Q: The target is a DUF1150 domain-containing protein from Rhodobacterales: MSEDHLSKVSLNDRTVYVCAVKVSDLPEKVAQGISEDQIYALNNSNGERLALVKDRSLAFVLARQNELHPVPVH

The starting binder is a nanobody, numbered sequentially along its chain: QVQLQESGGGLVQAGGSLRLSCAASERLSAFNGMGWFRQGPGKEREFAAAILWIGGRTYYADSVKGRFTISRDNDKNTVYLQMNSLKPDDTAVYYCAAGSLANSPEGAEESDYAYWGQGTQVTVSS

Predicted starting complex, target first:
Amino acid sequence: MSEDHLSKVSLNDRTVYVCAVKVSDLPEKVAQGISEDQIYALNNSNGERLALVKDRSLAFVLARQNELHPVPVH
Amino acid sequence: QVQLQESGGGLVQAGGSLRLSCAASERLSAFNGMGWFRQGPGKEREFAAAILWIGGRTYYADSVKGRFTISRDNDKNTVYLQMNSLKPDDTAVYYCAAGSLANSPEGAEESDYAYWGQGTQVTVSS
């Protein structure tokens, strides 16, 4: 396939997972000032949290604007 | 509890450079990103620069693009603002800010930031 060099970047390097998060489950220092009951996390493949995001649609926009591949996790 | 401490401000001649530092009392990974805002005499506070952890991306106000560079050092829990080619209009109090919940895609709104430093004065003489 002549397109393989364009696909050499690992999807795991750019894949992020969009997960719903209950604010009550967050540490107090992280939850301070958050009025929502549920927000969203973008996590990388290593399980590191890259961002907490106000709503689901913004999480996808933010990931794509940063050239990441967002995948929903429930 | 979360504390941000700015340093590096001062008096500089037009065309000069300064580097601002913002040390955080928490690991930088506790935030979504950090930014710098500034308030000049008689003006409203305005966005200058942001660095967001997601994608490792940086964003700048049009008035500072090409002159200012934001960067981070995770080992020192510190974010920097390198300011080059300074102009008298850059005279302002510069505030460091850190965010725990993204409300915009570029981190350019004050609502993106829950924690704020006390500010450091930068004065650019003509």
């Amino acid at each position: 396939m002549s397109e393989d060099h364009l696909s050499k970047v690992s999807l795991n390097d750019r894949t992020v997972y969009v997960c719903a998060v209950k604010v009550s489950d967050l540490p107090e220092k992280v939850a301070q000032g958050i009025s929502e009951d549920q927000i969203y996390a973008l996590n990388n493949s290593n399980g590191e949290r890259l961002a907490l995001v106000k709503d689901r649609s913004l999480a996808f926009v933010l990931a794509r604007q940063n050239e990441l591949h967002p995948v929903p996790v429930h | 509890q979360v504390q941000l401490q700015e340093s590096g401000g001062g008096l500089v001649q037009a065309g000069g450079s300064l580097r601002l530092s913002c040390a955080a009392s928490e690991r930088l990974s506790a935030f979504n990103g950090m930014g710098w805002f500034r308030q000049g005499p008689g003006k409203e506070r305005e966005f200058a620069a942001a660095i967001l952890w997601i994608g490792g991306r940086t964003y700048y106000a049009d008035s500072v693009k090409g002159r200012f560079t934001i960067s981070r050092d995770n080992d020192k829990n510190t974010v920097y603002l390198q300011m080059n080619s300074l102009k008298p209009d850059d005279t302002a109090v510069y505030y460091c800010a850190a965010g725990s919940l993204a409300n915009s895609p570029e981190g350019a709104e004050e609502s993106d930031y829950a924690y704020w430093g006390q500010g450091t004065q930068v004065t650019v003489s003509s």

A: All structures and binding effects here are computed rather than measured, so they may be mistaken.

Q: What does R57N/Y115D do? The binder's Arg57, in CDR2, hydrogen-bonds to and rests against target Asn66, while Tyr115, in CDR3, grazes target Lys29 and Gln32.

A: Predicted affinity is much lower, and no reliable bound arrangement emerges. Both side chains get shorter and may fall short of their partners, but their effects cannot be separated.

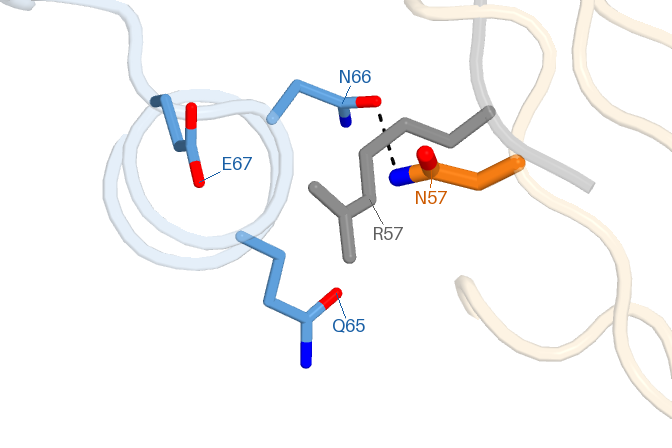
R57N near target Gln65, Asn66 and Glu67, with the old side chain gray, the new one orange and target residues blue. Each close-up shows one of several predicted models, with close polar atoms joined by dashes; the discussion ignores those that don't recur across predictions.

Q: And S100D/Y115N? In CDR3, Ser100 lightly touches target Val30 and Leu52, and Tyr115 skims target Lys29 and Gln32.

A: This pair is predicted to impair binding severely, leaving the nanobody's placement uncertain. Aspartate may be costly beside two hydrophobic residues, and the tyrosine ring is again missing.

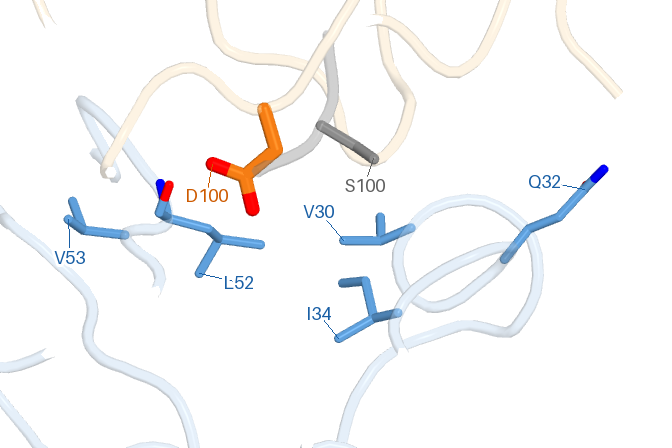
S100D overlaid on the incumbent's pose, near target Val30, Ile34 and Leu52.

Q: What about N32L/A108F? Asn32, in CDR1, lies against target Ala51 and Leu52 and hydrogen-bonds to the latter's backbone. Ala108, in CDR3, has no consistent contact.

A: Predicted affinity is lower, with no trustworthy pose. A leucine side chain cannot hydrogen-bond to that target strand, though the bulky phenylalanine could also contribute.

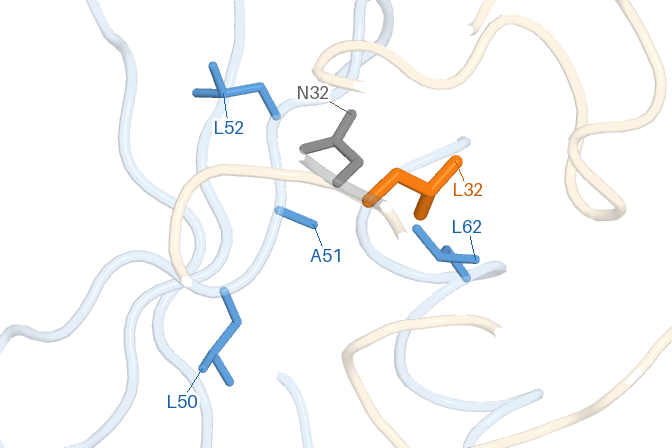
N32L beside target Leu50, Ala51 and Leu52.

Q: N32D/I54T changes that same asparagine along with CDR2's Ile54, which nestles among target Leu50, Leu62, Asn66 and Leu68. How does it fare?

A: The modelled interface deteriorates sharply, and its contacts cannot be assigned. Threonine probably covers the leucine cluster less well, while aspartate brings a charge close to the target backbone.

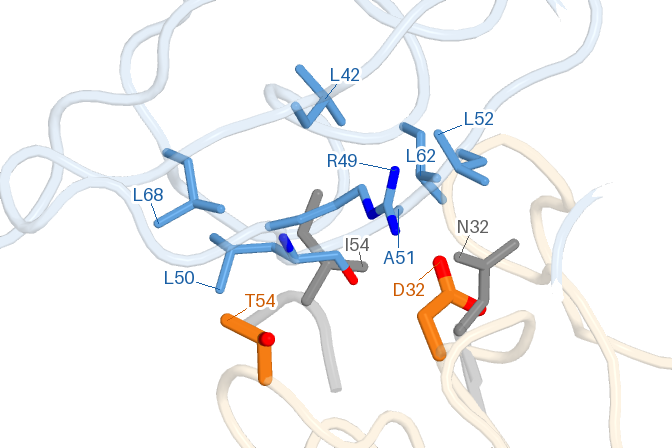
N32D/I54T overlaid on the incumbent's pose, with target Leu50, Leu52, Leu62 and Leu68.

Q: What happens with L101E/S104D in CDR3? Leu101 is surrounded by target Ile34, Ile39, Leu52, Val53 and Lys54, and Ser104 brushes target Leu58.

A: The substitutions are predicted to diminish binding, and no clear pose results. Both put carboxylates against largely nonpolar surface, where shedding water is likely to be expensive.

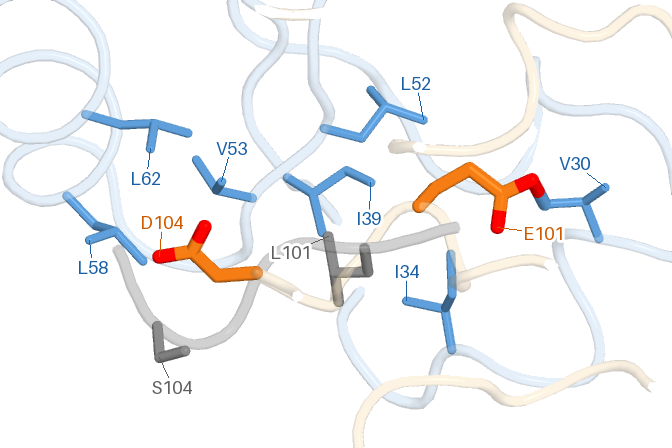
L101E/S104D with target Ile34, Ile39, Leu52 and Leu58.

Q: And A102I/P105N, in the same loop? Ala102 makes backbone-to-backbone hydrogen bonds with target Leu52 and Lys54, and Pro105 leans on target Gln65.

A: This candidate has lower predicted affinity and no dependable placement. Losing proline may loosen the loop, but the result cannot be pinned on either substitution.

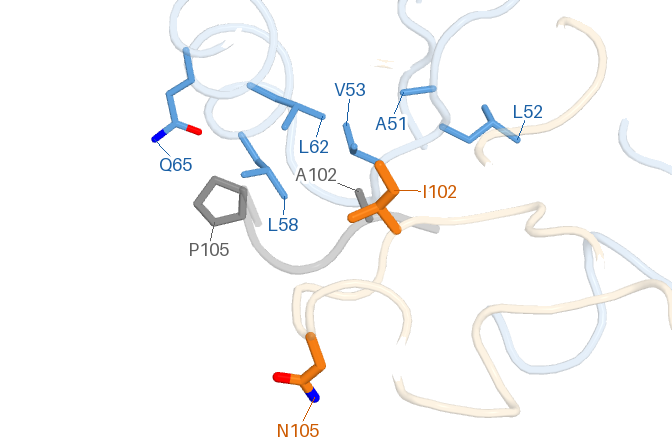
A102I/P105N near target Leu52, Val53, Leu58 and Gln65.

Q: How about I54D/R57T? Ile54 sits in the target's leucine cluster, and Arg57 bonds to target Asn66.

A: Predicted affinity is far lower, and the binding geometry is unresolved. A charge among leucines is a plausible cause, perhaps compounded by losing arginine's reach.

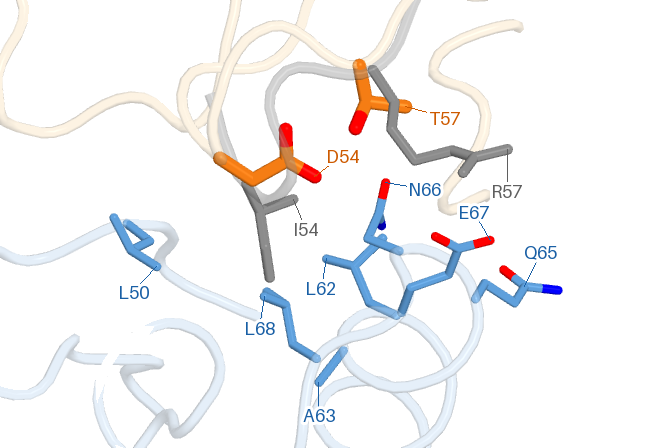
I54D/R57T overlaid on the incumbent's pose, near target Leu50, Leu62, Asn66 and Leu68.

Q: N32K/Y115R puts positive charges where Asn32 meets the target's Leu52 backbone and Tyr115 skims target Lys29 and Gln32. What follows?

A: The modelled interface deteriorates, with no settled pose. Lysine may be too long to fit against the strand, and arginine could repel target Lys29.

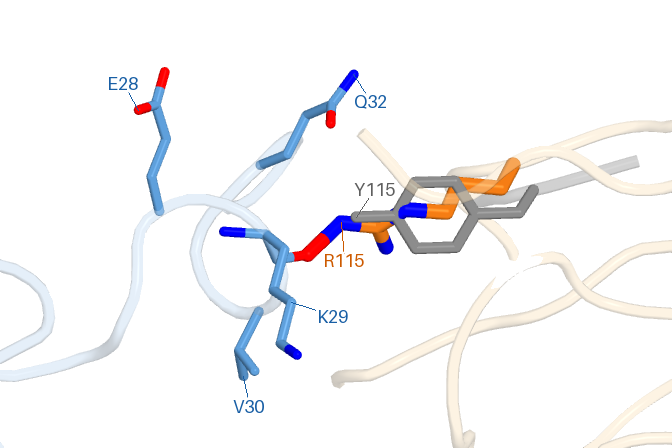
Y115R beside target Glu28, Lys29 and Gln32.

Q: What of I54S/P105I? Ile54 contacts the target's leucines, and Pro105 rests on target Gln65.

A: It is predicted to impair binding, and the new contacts are uncertain. Serine presumably leaves the leucines poorly covered, while isoleucine lacks proline's backbone constraint.

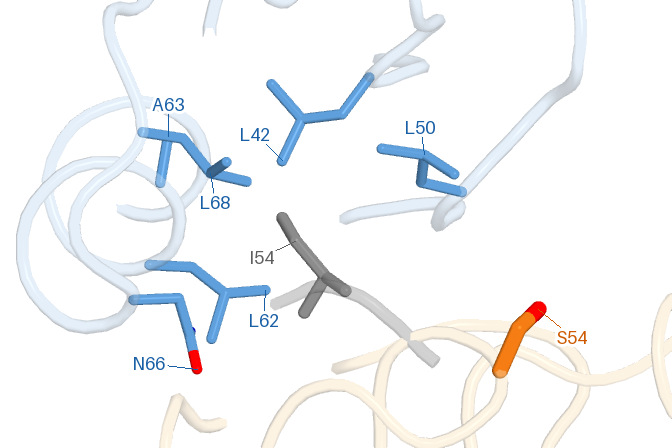
I54S overlaid on the incumbent's pose, among target Leu50, Leu62 and Leu68.

Q: And E26D/Y115N? Glu26, in CDR1, just reaches target Lys29, and Tyr115 grazes that lysine and target Gln32.

A: Predicted affinity is much lower, without a reliable pose. Every candidate lacking Tyr115 so far has suffered, suggesting that it matters more than its light contacts imply, though shortening Glu26 may also hurt.

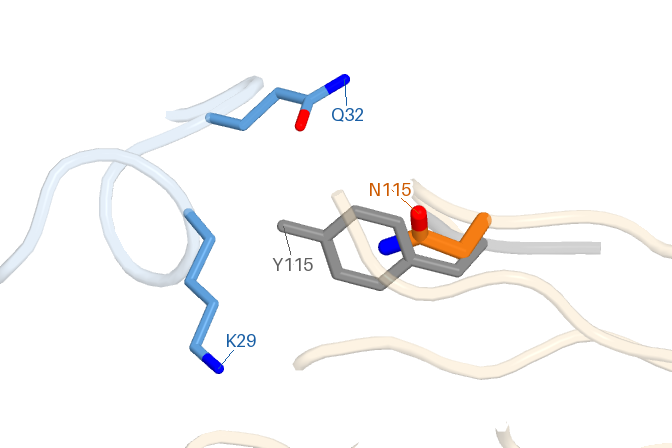
Y115N next to target Lys29 and Gln32.

Q: What does S100T/N103S do? In CDR3, Ser100 lightly touches target Val30 and Leu52, and Asn103 brushes target Lys54 and Leu58.

A: It is predicted to boost binding greatly, and it replaces the starting design as the incumbent. Thr100 settles against target Val30 and Ser103 against target Lys54, although Arg57 no longer rests on target Asn66. Threonine's extra methyl may suit the valine, and the smaller serine may let the loop sit closer, but neither earns the credit alone.

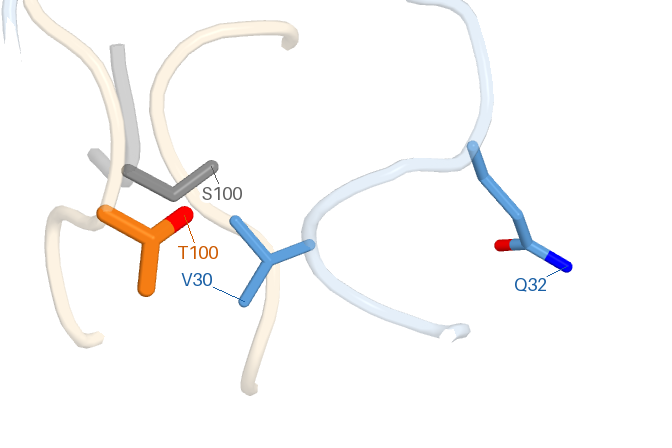
S100T beside target Val30 and Gln32.

Q: On that background, what about G55A/R57Y in CDR2? Gly55 has marginal contact with target Asn66, and Arg57 now with target Gln65.

A: The modelled interface deteriorates markedly. Ala55 presses on target Asn66, which Tyr57 only grazes, and binder Glu26 takes over from Tyr115 in packing against target Lys29. These contacts do not readily explain so large a loss; glycine's backbone freedom or arginine's flexible reach may matter.

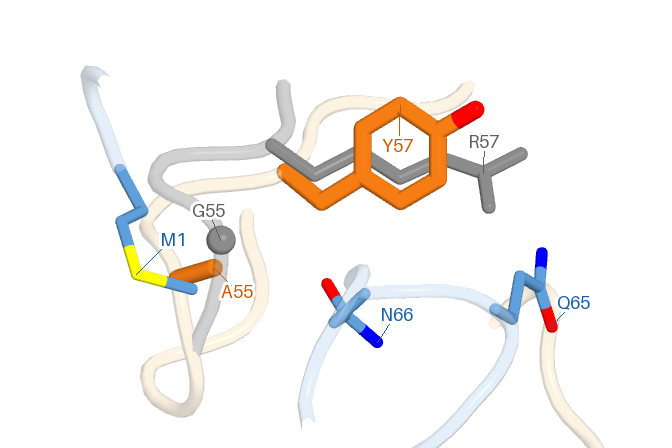
G55A/R57Y near target Gln65 and Asn66.

Q: And N32I/S103L? Asn32 touches target Ala51 and bonds to the Leu52 backbone, while Ser103 lies against target Lys54.

A: This is predicted to diminish binding strongly, and no credible pose remains. Both sites trade compact polar groups for hydrocarbon, which could remove the hydrogen bond and crowd CDR3.

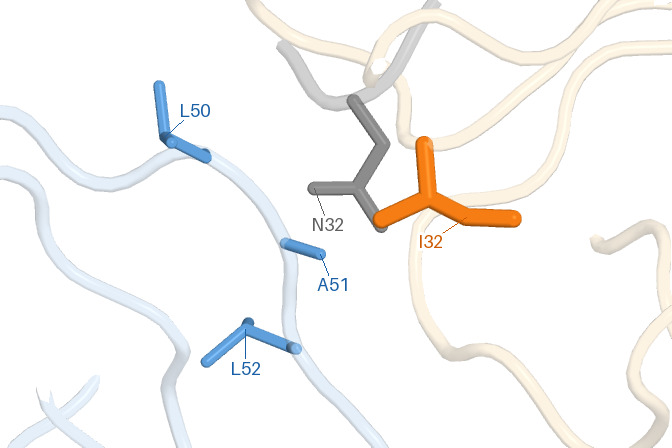
N32I alongside target Leu50, Ala51 and Leu52.

Q: How does N32T/A102I fare? Asn32 has those same contacts, and Ala102 touches target Val53 while pairing with the backbone of target Leu52 and Lys54.

A: Predicted affinity is higher, so both substitutions join S100T/N103S in the incumbent. Thr32 keeps the Ala51 contact and the bond to Leu52, and Ile102 keeps the backbone pairing, though not the Val53 packing. Binder Ile54 also loses target Leu68. The contacts leave the gain unexplained, but threonine, being small, neutral and polar, plausibly fills asparagine's role. The earlier loss with A102I/P105N may therefore reflect the missing proline or the different background.

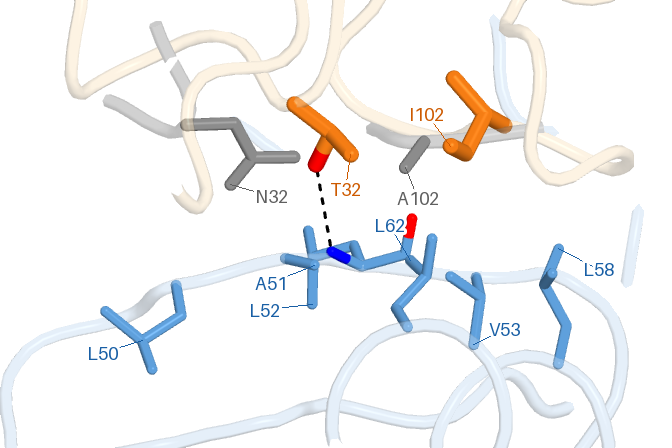
N32T/A102I with target Ala51, Leu52, Val53 and Leu58.

Q: What about W53F/R57S? In the incumbent's CDR2, Trp53 lies on target Leu50, and Arg57 hydrogen-bonds to the backbone of target Gln65.

A: The pair is predicted to impair binding heavily. Phe53 has no lasting contact, while Ser57 bonds to target Asn66 and Ile54 gains target Leu42 and Leu68. Those additions apparently cannot make up for losing the larger ring, the arginine, or both.

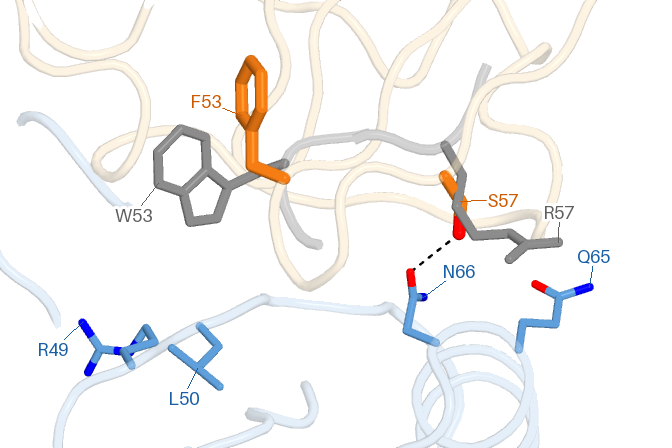
W53F/R57S near target Leu50, Gln65 and Asn66.

Q: And G56D/A114L? Gly56, in CDR2, has no regular target partner, and Ala114, in CDR3, just brushes target Gly33.

A: Predicted affinity is far lower. Asp56 finds no steady partner, Leu114 only skims target Lys29, Val30 and Gln32, and Trp53 comes off target Leu50. Replacing glycine may reshape CDR2, although the leucine could share the blame.

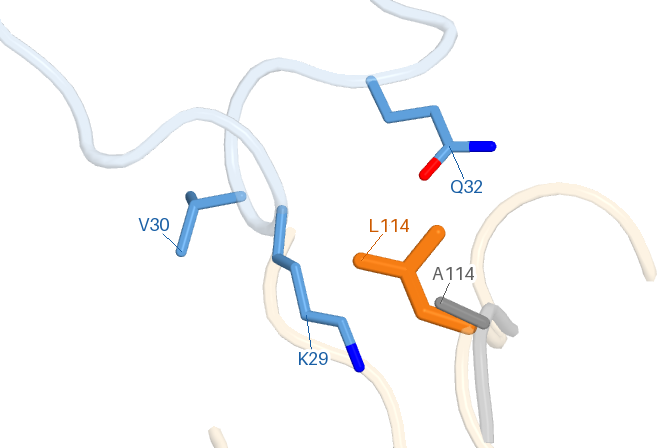
A114L near target Lys29, Val30 and Gln32, with the previous binder overlaid on the new pose.

Q: What happens when those two substitutions at 53 and 114 are paired as W53F/A114L? Trp53 covers target Leu50, and Ala114 grazes target Gly33.

A: The modelled interface deteriorates badly. Neither new residue holds a steady contact, though Ile54 again picks up target Leu42 and Leu68. This candidate and the preceding two all lose the packing of Trp53 against Leu50, which suggests that it is valuable.

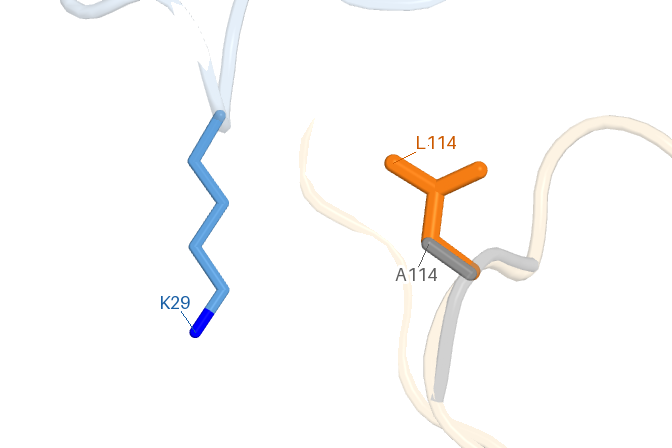
A114L near target Lys29, with the previous binder overlaid on the new pose.

Q: How about I54T/T100S? Ile54 contacts target Leu50, Leu62 and Asn66, while Thr100 now only brushes target Val30, Gln32, Ile34 and Leu52.

A: This is predicted to diminish binding greatly. Ser100 rests on target Val30 and bonds to its backbone, but Thr54 makes no stable contact. Uncovering the leucines is the likelier cause, in keeping with the other polar replacements of Ile54.

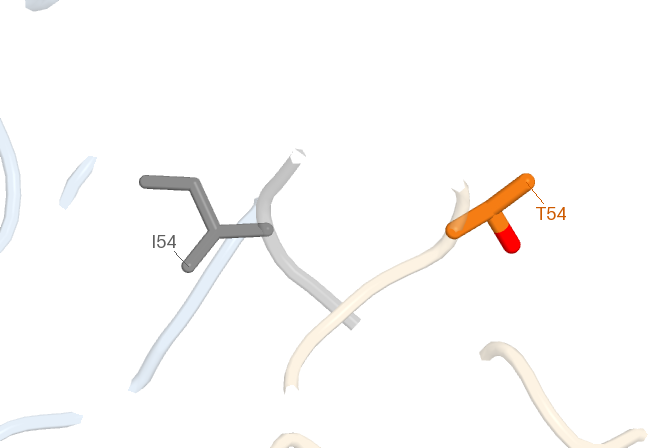
I54T with the previous binder overlaid on the new pose and no target residue drawn.

Q: And T100V/Y115L? Thr100 has those same light contacts, and Tyr115 lies against target Gln32.

A: Predicted affinity is much lower, and the pose is indeterminate. Valine keeps threonine's shape without its hydroxyl, and leucine lacks tyrosine's ring and hydroxyl, so hydrophobic bulk alone seems insufficient at one or both sites.

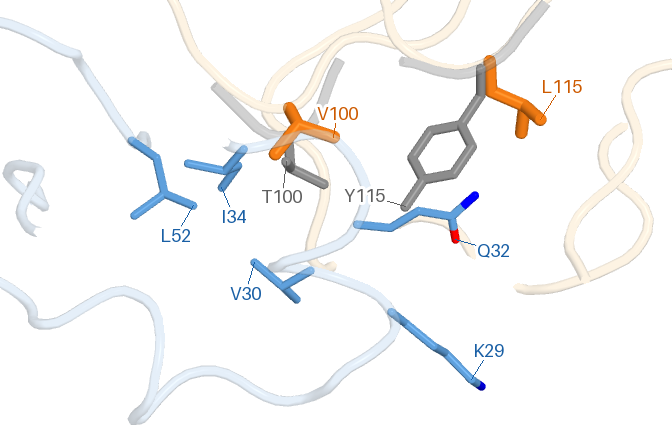
T100V/Y115L with target Lys29, Val30, Gln32 and Ile34.

Q: Which design is best overall?

A: The incumbent carrying N32T/S100T/A102I/N103S, which has a confidently modelled interface and far higher predicted affinity than the start: QVQLQESGGGLVQAGGSLRLSCAASERLSAFTGMGWFRQGPGKEREFAAAILWIGGRTYYADSVKGRFTISRDNDKNTVYLQMNSLKPDDTAVYYCAAGTLISSPEGAEESDYAYWGQGTQVTVSS

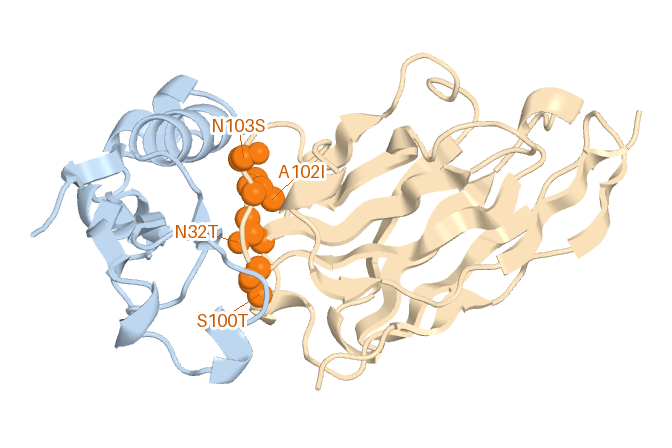
The final complex, with the target pale blue, the binder pale orange and side chains that differ from the start as orange spheres.

Q: What does this target want from a binder?

A: The predictions favor hydrogen bonds along the target strand around Leu52, flanked by hydrophobic packing. Binder Ile102 pairs with the backbone of target Leu52 and Lys54, and a compact, neutral, polar residue at binder position 32, threonine or asparagine, also bonds to Leu52. Binder Leu101 fills the patch around target Ile34, Ile39 and Val53. In CDR2, the large ring of Trp53 covers target Leu50, and the nonpolar Ile54 spans target Leu50 and Leu62.

Around that core, they favor small hydroxyl-bearing residues at binder positions 100 and 103, Pro105 against target Leu58, Tyr115 against target Gln32, Arg57 reaching the backbone of target Gln65, and Glu26 forming a salt bridge with target Lys29.

They disfavor charges facing the hydrophobic patches, polar replacements for Ile54, charged or purely hydrocarbon side chains at position 32, and giving up Trp53, Arg57, Pro105, Tyr115 or the CDR2 glycines. Because the substitutions all come in pairs, each preference at a single position remains an inference.